Side-chain swaps in an antibody Fv against a bacterial XRE-family transcriptional regulator

The starting design is an antibody Fv modelled against a bacterial transcriptional regulator of the XRE family. All structures and binding effects here are computed, not measured. Numbering is sequential along each chain.

Target: MDNKKKLGLKIKELRKRKGLTQEQLAELIDMEQNSISVIESGRNFPTLGTLEKIAQILEVNLSDFFNYDYIDDIETIKASTKDIIRKMDDNQIRQLFKYVKSI

Starting design: VH: QVQLVQSGAEVKKPGSSVKVSCKASGGISRAFNISWVRQAPGQGLEWMGRIYPRYGKTNYAQKFQGRVTITADESTSTAYMELSSLRSEDTAVYYCASLAMHDGDTNIGIDIWGQGTMVTVSS VL: DIQMTQSPSSLSASVGDRVTITCRASQGVNNKLAWYQQKPGKAPKLLIYDASSLHTGVPSRFSGSGSGTDFTFTISSLQPEDIATYYCQQRRATSITFGGGTKVEIK

Predicted starting complex, target first:
Amino acid sequence: MDNKKKLGLKIKELRKRKGLTQEQLAELIDMEQNSISVIESGRNFPTLGTLEKIAQILEVNLSDFFNYDYIDDIETIKASTKDIIRKMDDNQIRQLFKYVKSI
Amino acid sequence: QVQLVQSGAEVKKPGSSVKVSCKASGGISRAFNISWVRQAPGQGLEWMGRIYPRYGKTNYAQKFQGRVTITADESTSTAYMELSSLRSEDTAVYYCASLAMHDGDTNIGIDIWGQGTMVTVSS
Amino acid sequence: DIQMTQSPSSLSASVGDRVTITCRASQGVNNKLAWYQQKPGKAPKLLIYDASSLHTGVPSRFSGSGSGTDFTFTISSLQPEDIATYYCQQRRATSITFGGGTKVEIK
Repeated sequence: MDNKKKLGLKIKELRKRKGLTQEQLAELIDMEQNSISVIESGRNFPTLGTLEKIAQILEVNLSDFFNYDYIDDIETIKASTKDIIRKMDDNQIRQLFKYVKSI
Repeated sequence: QVQLVQSGAEVKKPGSSVKVSCKASGGISRAFNISWVRQAPGQGLEWMGRIYPRYGKTNYAQKFQGRVTITADESTSTAYMELSSLRSEDTAVYYCASLAMHDGDTNIGIDIWGQGTMVTVSS
Repeated sequence: DIQMTQSPSSLSASVGDRVTITCRASQGVNNKLAWYQQKPGKAPKLLIYDASSLHTGVPSRFSGSGSGTDFTFTISSLQPEDIATYYCQQRRATSITFGGGTKVEIK
């Protein structure tokens, strides 16, 4: 999934958390609704100025648009989990082991 | 549900200003936007502008740019429309309204109107 | 601003008649077109939004169609309580504009 698509999905997620429709967000930043729809679908990359306006309205930091924590396939989840485990210290590993055994 | 209740009728002289209030039951921030629409006697509807109370953002119709000021006060749950430099042509019923909206993701429409405020401008 | 040309300015029809009102925008408004009903001394009431969607509680004899610049509002069977002035309204542009209105009367 390319970066425009990931960004679009993140903007949509954050917009919905605020209870805003695409039309409402577009009105608040003086854009047409279609422009929001195109950004959220990943067809266009918004300008930095547009992202700043969106961030202000959604009450998030610009960096929150690029926090791609959501995992959409099992192979990506596995790879990310392995990397996280490799970076854990002894105490963290012990805590993880206790949790995993309890599942 | 939001209800919009407006201030009473006013009689004004040319050159003066009028400030009409619009109180939102249940809180002004629950109305995503508040528009002001006027209607002169025997005439059609004319949009003047809007405010997004939660965000403080305003838009004004070009015809009224420079004469109209729309504000909101969350502590009193009230929006205001002030029209300056009044002329006889400004004699009208003034409505506040939260106009209907729709999103491609959801079909949400809100259509709530105040009862109207008659403003008469005469010498 | 987008100019909204509404016709006719008035009409007279019998109970049970089909009534048709048209609205033309000076530039495209996609489906961002609404129809309002206003009775004397009352605030307008939303009937149709997004060109063709019926607002909650509005009788099914009211309908809307069209897109872009040409729109039609229809009352399939006129009732006595439908005596009112009807307005189209575009919300595609930042500045909202209304049509001039159509006064509907019973013969």

Heavy F32, Y52, Y55 and K57 gather around L28 on a target helix. Heavy Y52 also hydrogen-bonds to target E27, and heavy K57 pairs with target D30. Light R91 and R92 form salt bridges with target E23 and E32, while light K32 hydrogen-bonds to target Q33.

The first variant combines heavy Y52->L and D103->Y. In CDR-H2, Y52 rests against target E27 and L28; D103, in CDR-H3, has no lasting contact. Upon these swaps, the complex is predicted to form less readily, and the starting design remains the working design. No reliable pose emerges, and the effects of the swaps cannot be separated.

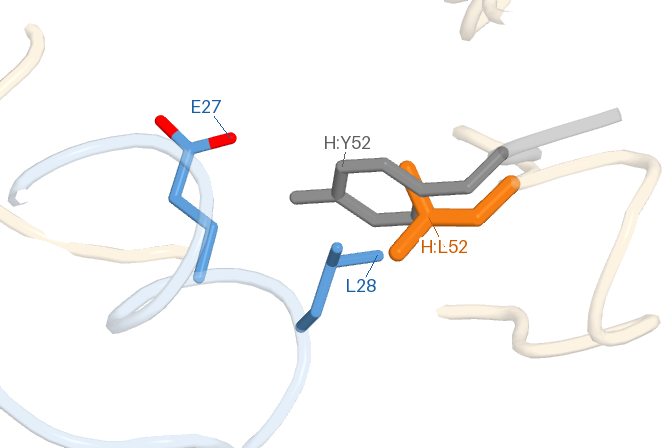
Heavy Y52->L overlaid on the earlier pose near target E27 and L28, with the old side chain gray, the new one orange and target residues blue. Dashes in these pictures mark polar contacts in a single prediction; the text goes by what most predictions agree on, which may be fewer bonds.

Heavy T106->S trims a CDR-H3 residue that grazes target T21. For this binder, the swap hinders predicted binding and is dropped. The pose becomes uncertain, which so faint a contact does not explain.

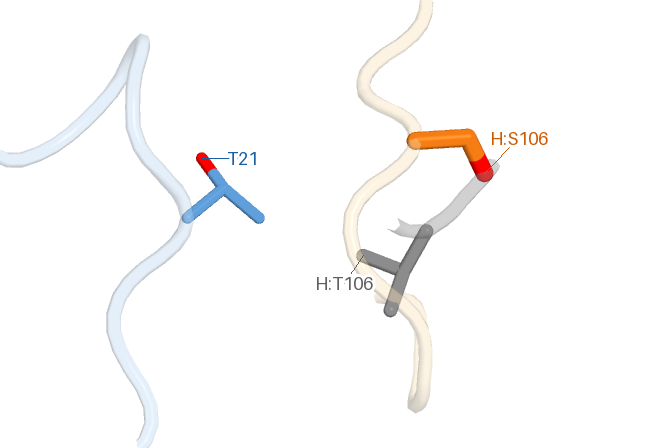
Heavy T106->S near target T21.

Heavy T106->I gives the same lightly touching position a larger, nonpolar side chain. Placed in the working design, it seems inconsequential for predicted binding and is not kept. Isoleucine also just brushes target T21, suggesting that the hydroxyl is dispensable in this pose.

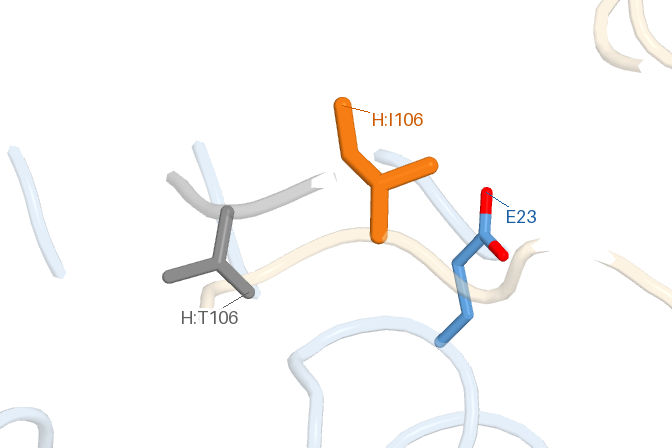
Heavy T106->I near target E23, with the old binder overlaid on the new pose.

Heavy K57->R alters the CDR-H2 lysine that lies against target L28 and pairs with D30. This variant's computed binding is weaker than that of the working design. Its placement is unresolved. Since the charge is preserved, the bulkier tip of arginine may be what fits poorly.

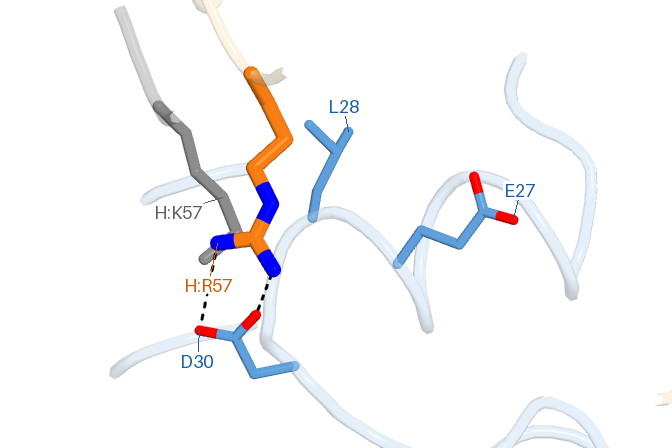
Heavy K57->R near target E27, L28 and D30.

Heavy Y52->L on its own replaces the tyrosine touching target E27 and L28. The complex is predicted to form less readily, so tyrosine stays. No dependable pose results. Leucine is greasy enough for L28 but has neither the flat ring nor a hydroxyl for E27, and either could matter.

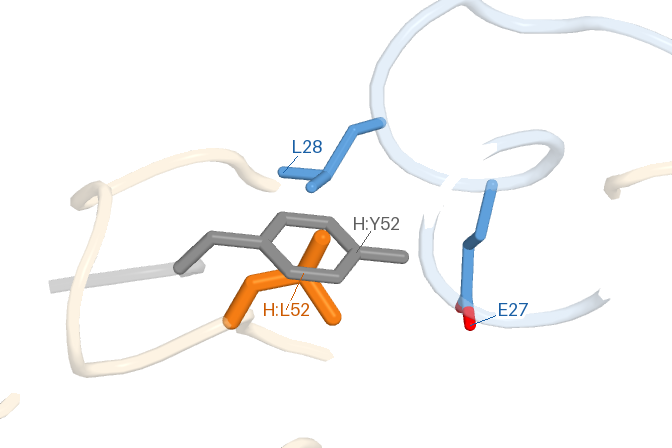
Heavy Y52->L near target E27 and L28.

Heavy D105->L removes a CDR-H3 charge with no consistent target partner. The swap is expected to hinder binding and is set aside. The binder finds no settled position, and the contacts offer no reason why.

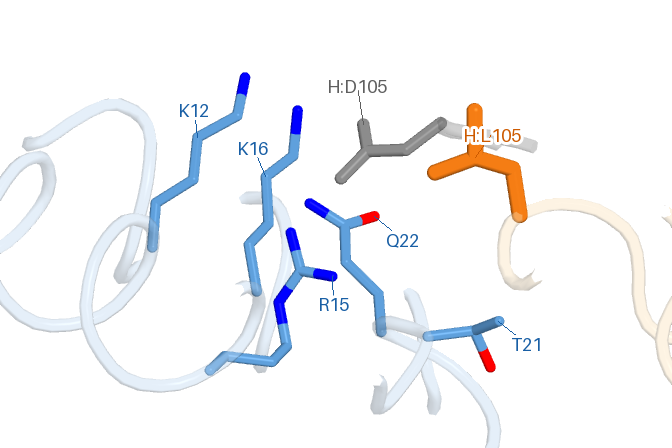
Heavy D105->L overlaid on the earlier pose near target K12, R15, K16, T21 and Q22.

Light K32->N, in CDR-L1, and R91->L, in CDR-L3, replace the partners of target Q33 and E23, respectively. Together they seem inconsequential for predicted binding and are not adopted. The pose shifts: light N32 hydrogen-bonds to target E23, which light L91 hardly reaches. Light R92 and heavy F32 lose contacts, but new salt bridges from heavy R30 and R50 to target E59 and E27 may compensate.

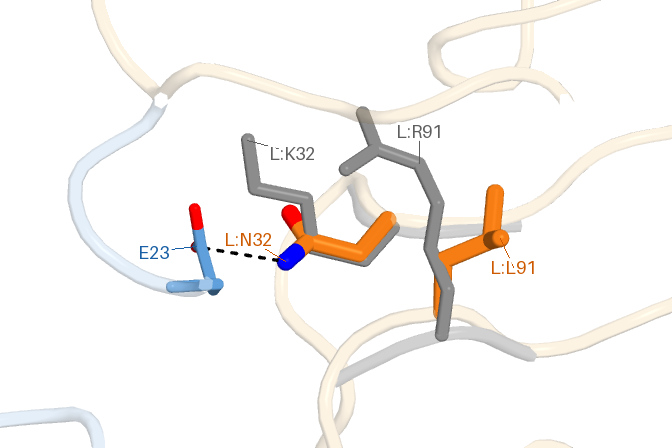
Light K32->N and R91->L near target E23, with the old binder overlaid on the new pose.

Heavy R54->Y replaces a CDR-H2 arginine that skims target K18. This variant's predicted binding is far stronger, and it becomes the working design. The tyrosine lies against E59, in a target loop, and hydrogen-bonds to it. The binder shifts, bringing heavy R30 onto target K18 and L20 while heavy F32 leaves Q24 and L28 and light R91 loses its salt bridge. The gain plausibly comes from a ring that both packs and bonds, perhaps helped by removing a positive charge near K18.

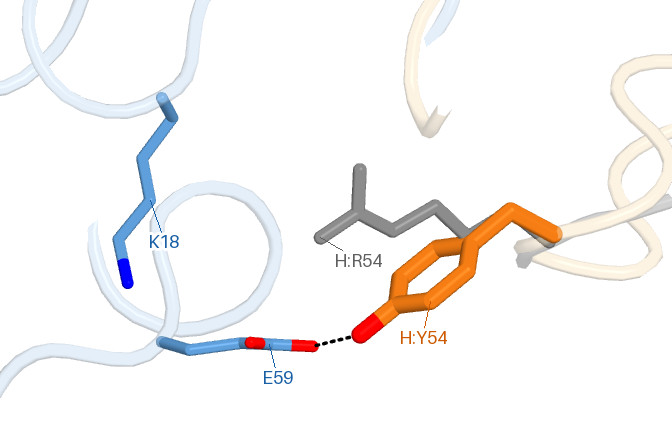
Heavy R54->Y near target K18 and E59.

Heavy A31->F, Y54->E and N59->D come together with light N30->S. Beforehand, the heavy A31 backbone in CDR-H1 hydrogen-bonds to target Q24, heavy Y54 holds target E59, heavy N59 in CDR-H2 hydrogen-bonds to target D30, and light N30 in CDR-L1 grazes target N34. Upon these swaps, the modelled complex forms less readily, and none is kept. In a shifted pose, heavy F31 and light S30 lack stable contacts, heavy E54 only brushes target K18, and heavy D59 sits near target D30. Lost hydrogen bonds and repulsion probably share the blame.

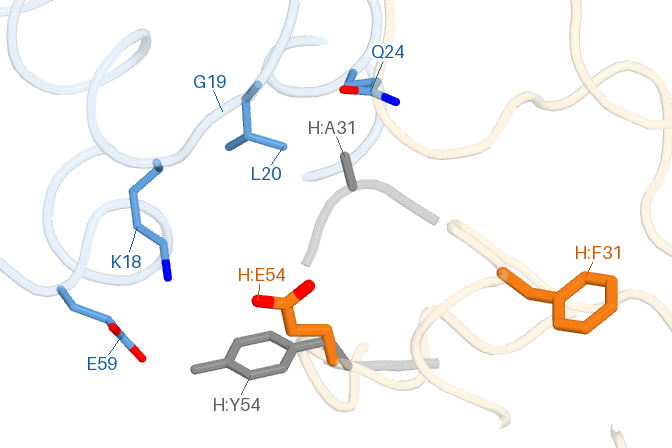
Heavy Y54->E and A31->F near target K18, G19, L20, Q24 and E59.

Heavy N59->D alone changes the amide bonded to target D30. It greatly hinders predicted binding and is discarded. Acid now faces acid, the pose moves, and heavy A31 loses its bond to target Q24. The side chains are nearly the same size, so replacing a hydrogen-bond donor with a repelling charge is the likely cause.

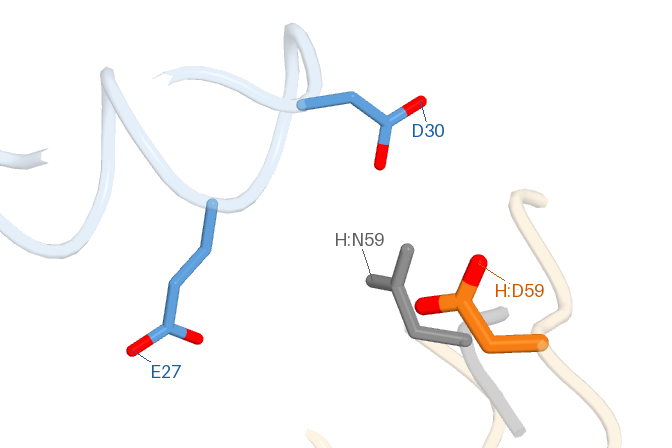
Heavy N59->D near target E27 and D30.

Heavy Y54->K and light N30->D change the tyrosine on target E59 and the asparagine at the edge of target N34. In the working design, the pair seems highly unfavorable to predicted binding and is left out. Neither new residue keeps a contact. Lysine does not pair with E59, hinting that opposite charge cannot replace the ring, though the light swap may contribute.

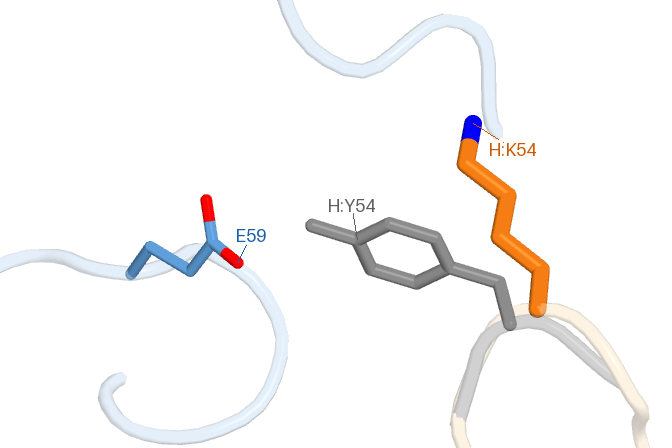
Heavy Y54->K near target E59.

Heavy L99->R changes a CDR-H3 leucine that has no regular target contact. This variant's computed binding is stronger, making it the working design. The arginine forms salt bridges with target E23 and E27, acids a helical turn apart that probably suit a long, positive side chain. Other CDR-H3 contacts rearrange, with heavy D105 now pairing with target R15.

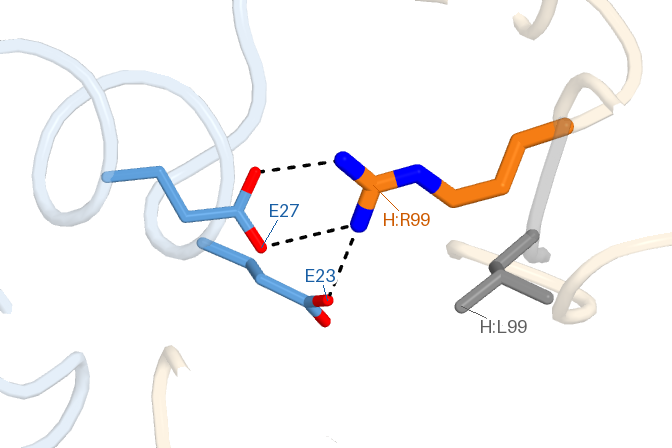
Heavy L99->R near target E23 and E27.

Heavy Y52->R is paired with heavy T106->S. Here Y52 covers target Q24, E27 and L28 and bonds to E27, while T106 skims target T21. The complex is predicted to form far less readily, and the working design stands. No trustworthy pose appears. Arginine could in principle pair with E27, but may replace the ring poorly; its effect is not separated from the serine's.

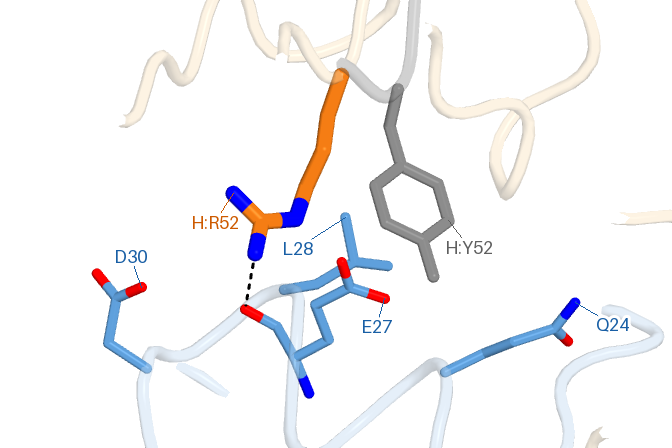
Heavy Y52->R near target Q24, E27, L28 and D30.

Heavy R30->P is combined with heavy T106->S. In CDR-H1, R30 pairs with target E59 and leans on L20 and the like-charged K18; T106 still grazes target T21. For this binder, the pair helps predicted binding, and both swaps carry forward. Proline stays against K18 without the charge, while serine remains marginal at T21. Relieved repulsion or a stiffer loop may outweigh the lost salt bridge, but neither swap can be credited alone, and serine by itself fared worse in the starting design.

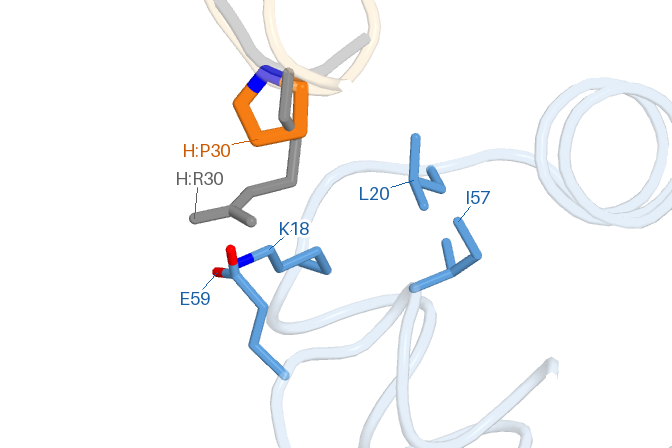
Heavy R30->P near target K18, L20, I57 and E59.

Heavy M101->K, H102->K, G104->D and N107->L rework CDR-H3. Of the old residues, only N107 touches the target, faintly, at E23. The set seems favorable to predicted binding and enters the working design. Heavy K101 rests on target T21, while heavy K102 finds no partner. Heavy D104 pairs with target K16 and makes a backbone hydrogen bond with R15. Heavy L107 packs against target E23 and Q24, and heavy D105 bonds backbone to backbone with Q22 and E23. This closer fit of the whole loop likely offsets the loss of the heavy N59 bond to target D30 and the heavy R99 bridge to E23.

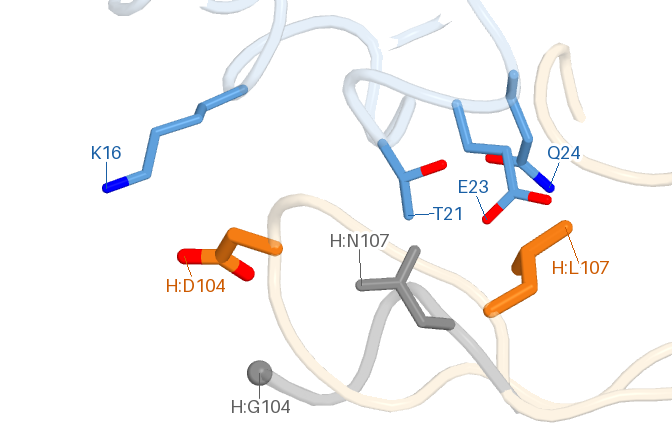
Heavy G104->D and N107->L near target K16, T21, E23 and Q24, with the old binder overlaid on the new pose.

Heavy Y52->E replaces the ring lying on target Q24 and L28 and bonded to E27. This variant's predicted binding is far weaker than that of the working design, which is retained. Glutamate still touches L28 but brings a negative charge beside E27, and heavy D104 loses its salt bridge to target K16. Repulsion probably compounds the loss of the ring.

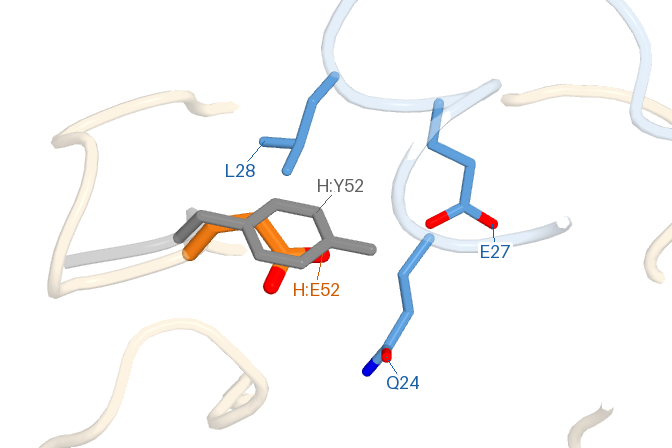
Heavy Y52->E near target Q24, E27 and L28.

The best design overall carries heavy R30->P, R54->Y, L99->R, M101->K, H102->K, G104->D, T106->S and N107->L, with the light chain unchanged. It is predicted to bind far better than the start, with a confidently modelled interface.

Final design: VH: QVQLVQSGAEVKKPGSSVKVSCKASGGISPAFNISWVRQAPGQGLEWMGRIYPYYGKTNYAQKFQGRVTITADESTSTAYMELSSLRSEDTAVYYCASRAKKDDDSLIGIDIWGQGTMVTVSS VL: DIQMTQSPSSLSASVGDRVTITCRASQGVNNKLAWYQQKPGKAPKLLIYDASSLHTGVPSRFSGSGSGTDFTFTISSLQPEDIATYYCQQRRATSITFGGGTKVEIK

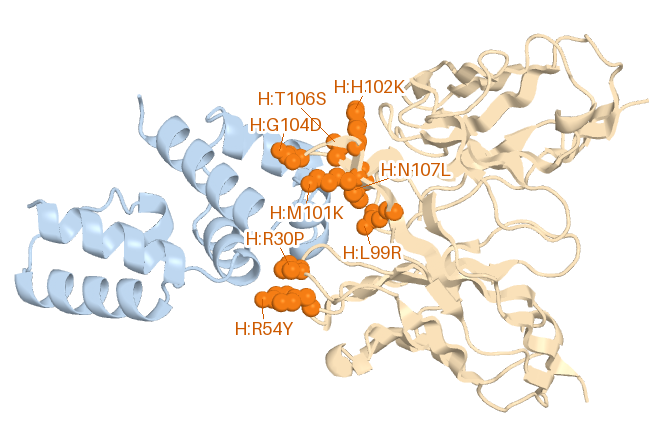
The whole final complex, with the target pale blue, the binder pale orange and side chains that differ from the start as orange spheres.

The predictions favor tyrosines that both pack and hydrogen-bond: heavy Y52 at target Q24, E27 and L28, and heavy Y54 at target E59, with heavy Y55 alongside on L28 and I57. They favor positive side chains toward the target's acids, with heavy R50 and R99 at E27, heavy K57 at D30, and light R91 and R92 at E23 and E32, although light R91 appears replaceable in a shifted pose. The best design also sets heavy D104 and D105 against target K16 and R15, heavy L107 against E23 and Q24, and uncharged heavy P30 against K18, with most of this support coming from combined swaps. The predictions argue against acids at heavy 52 and 59, which face target E27 and D30, against giving up the tyrosine at heavy 52 or 54, and against assuming that arginine can stand in for heavy K57.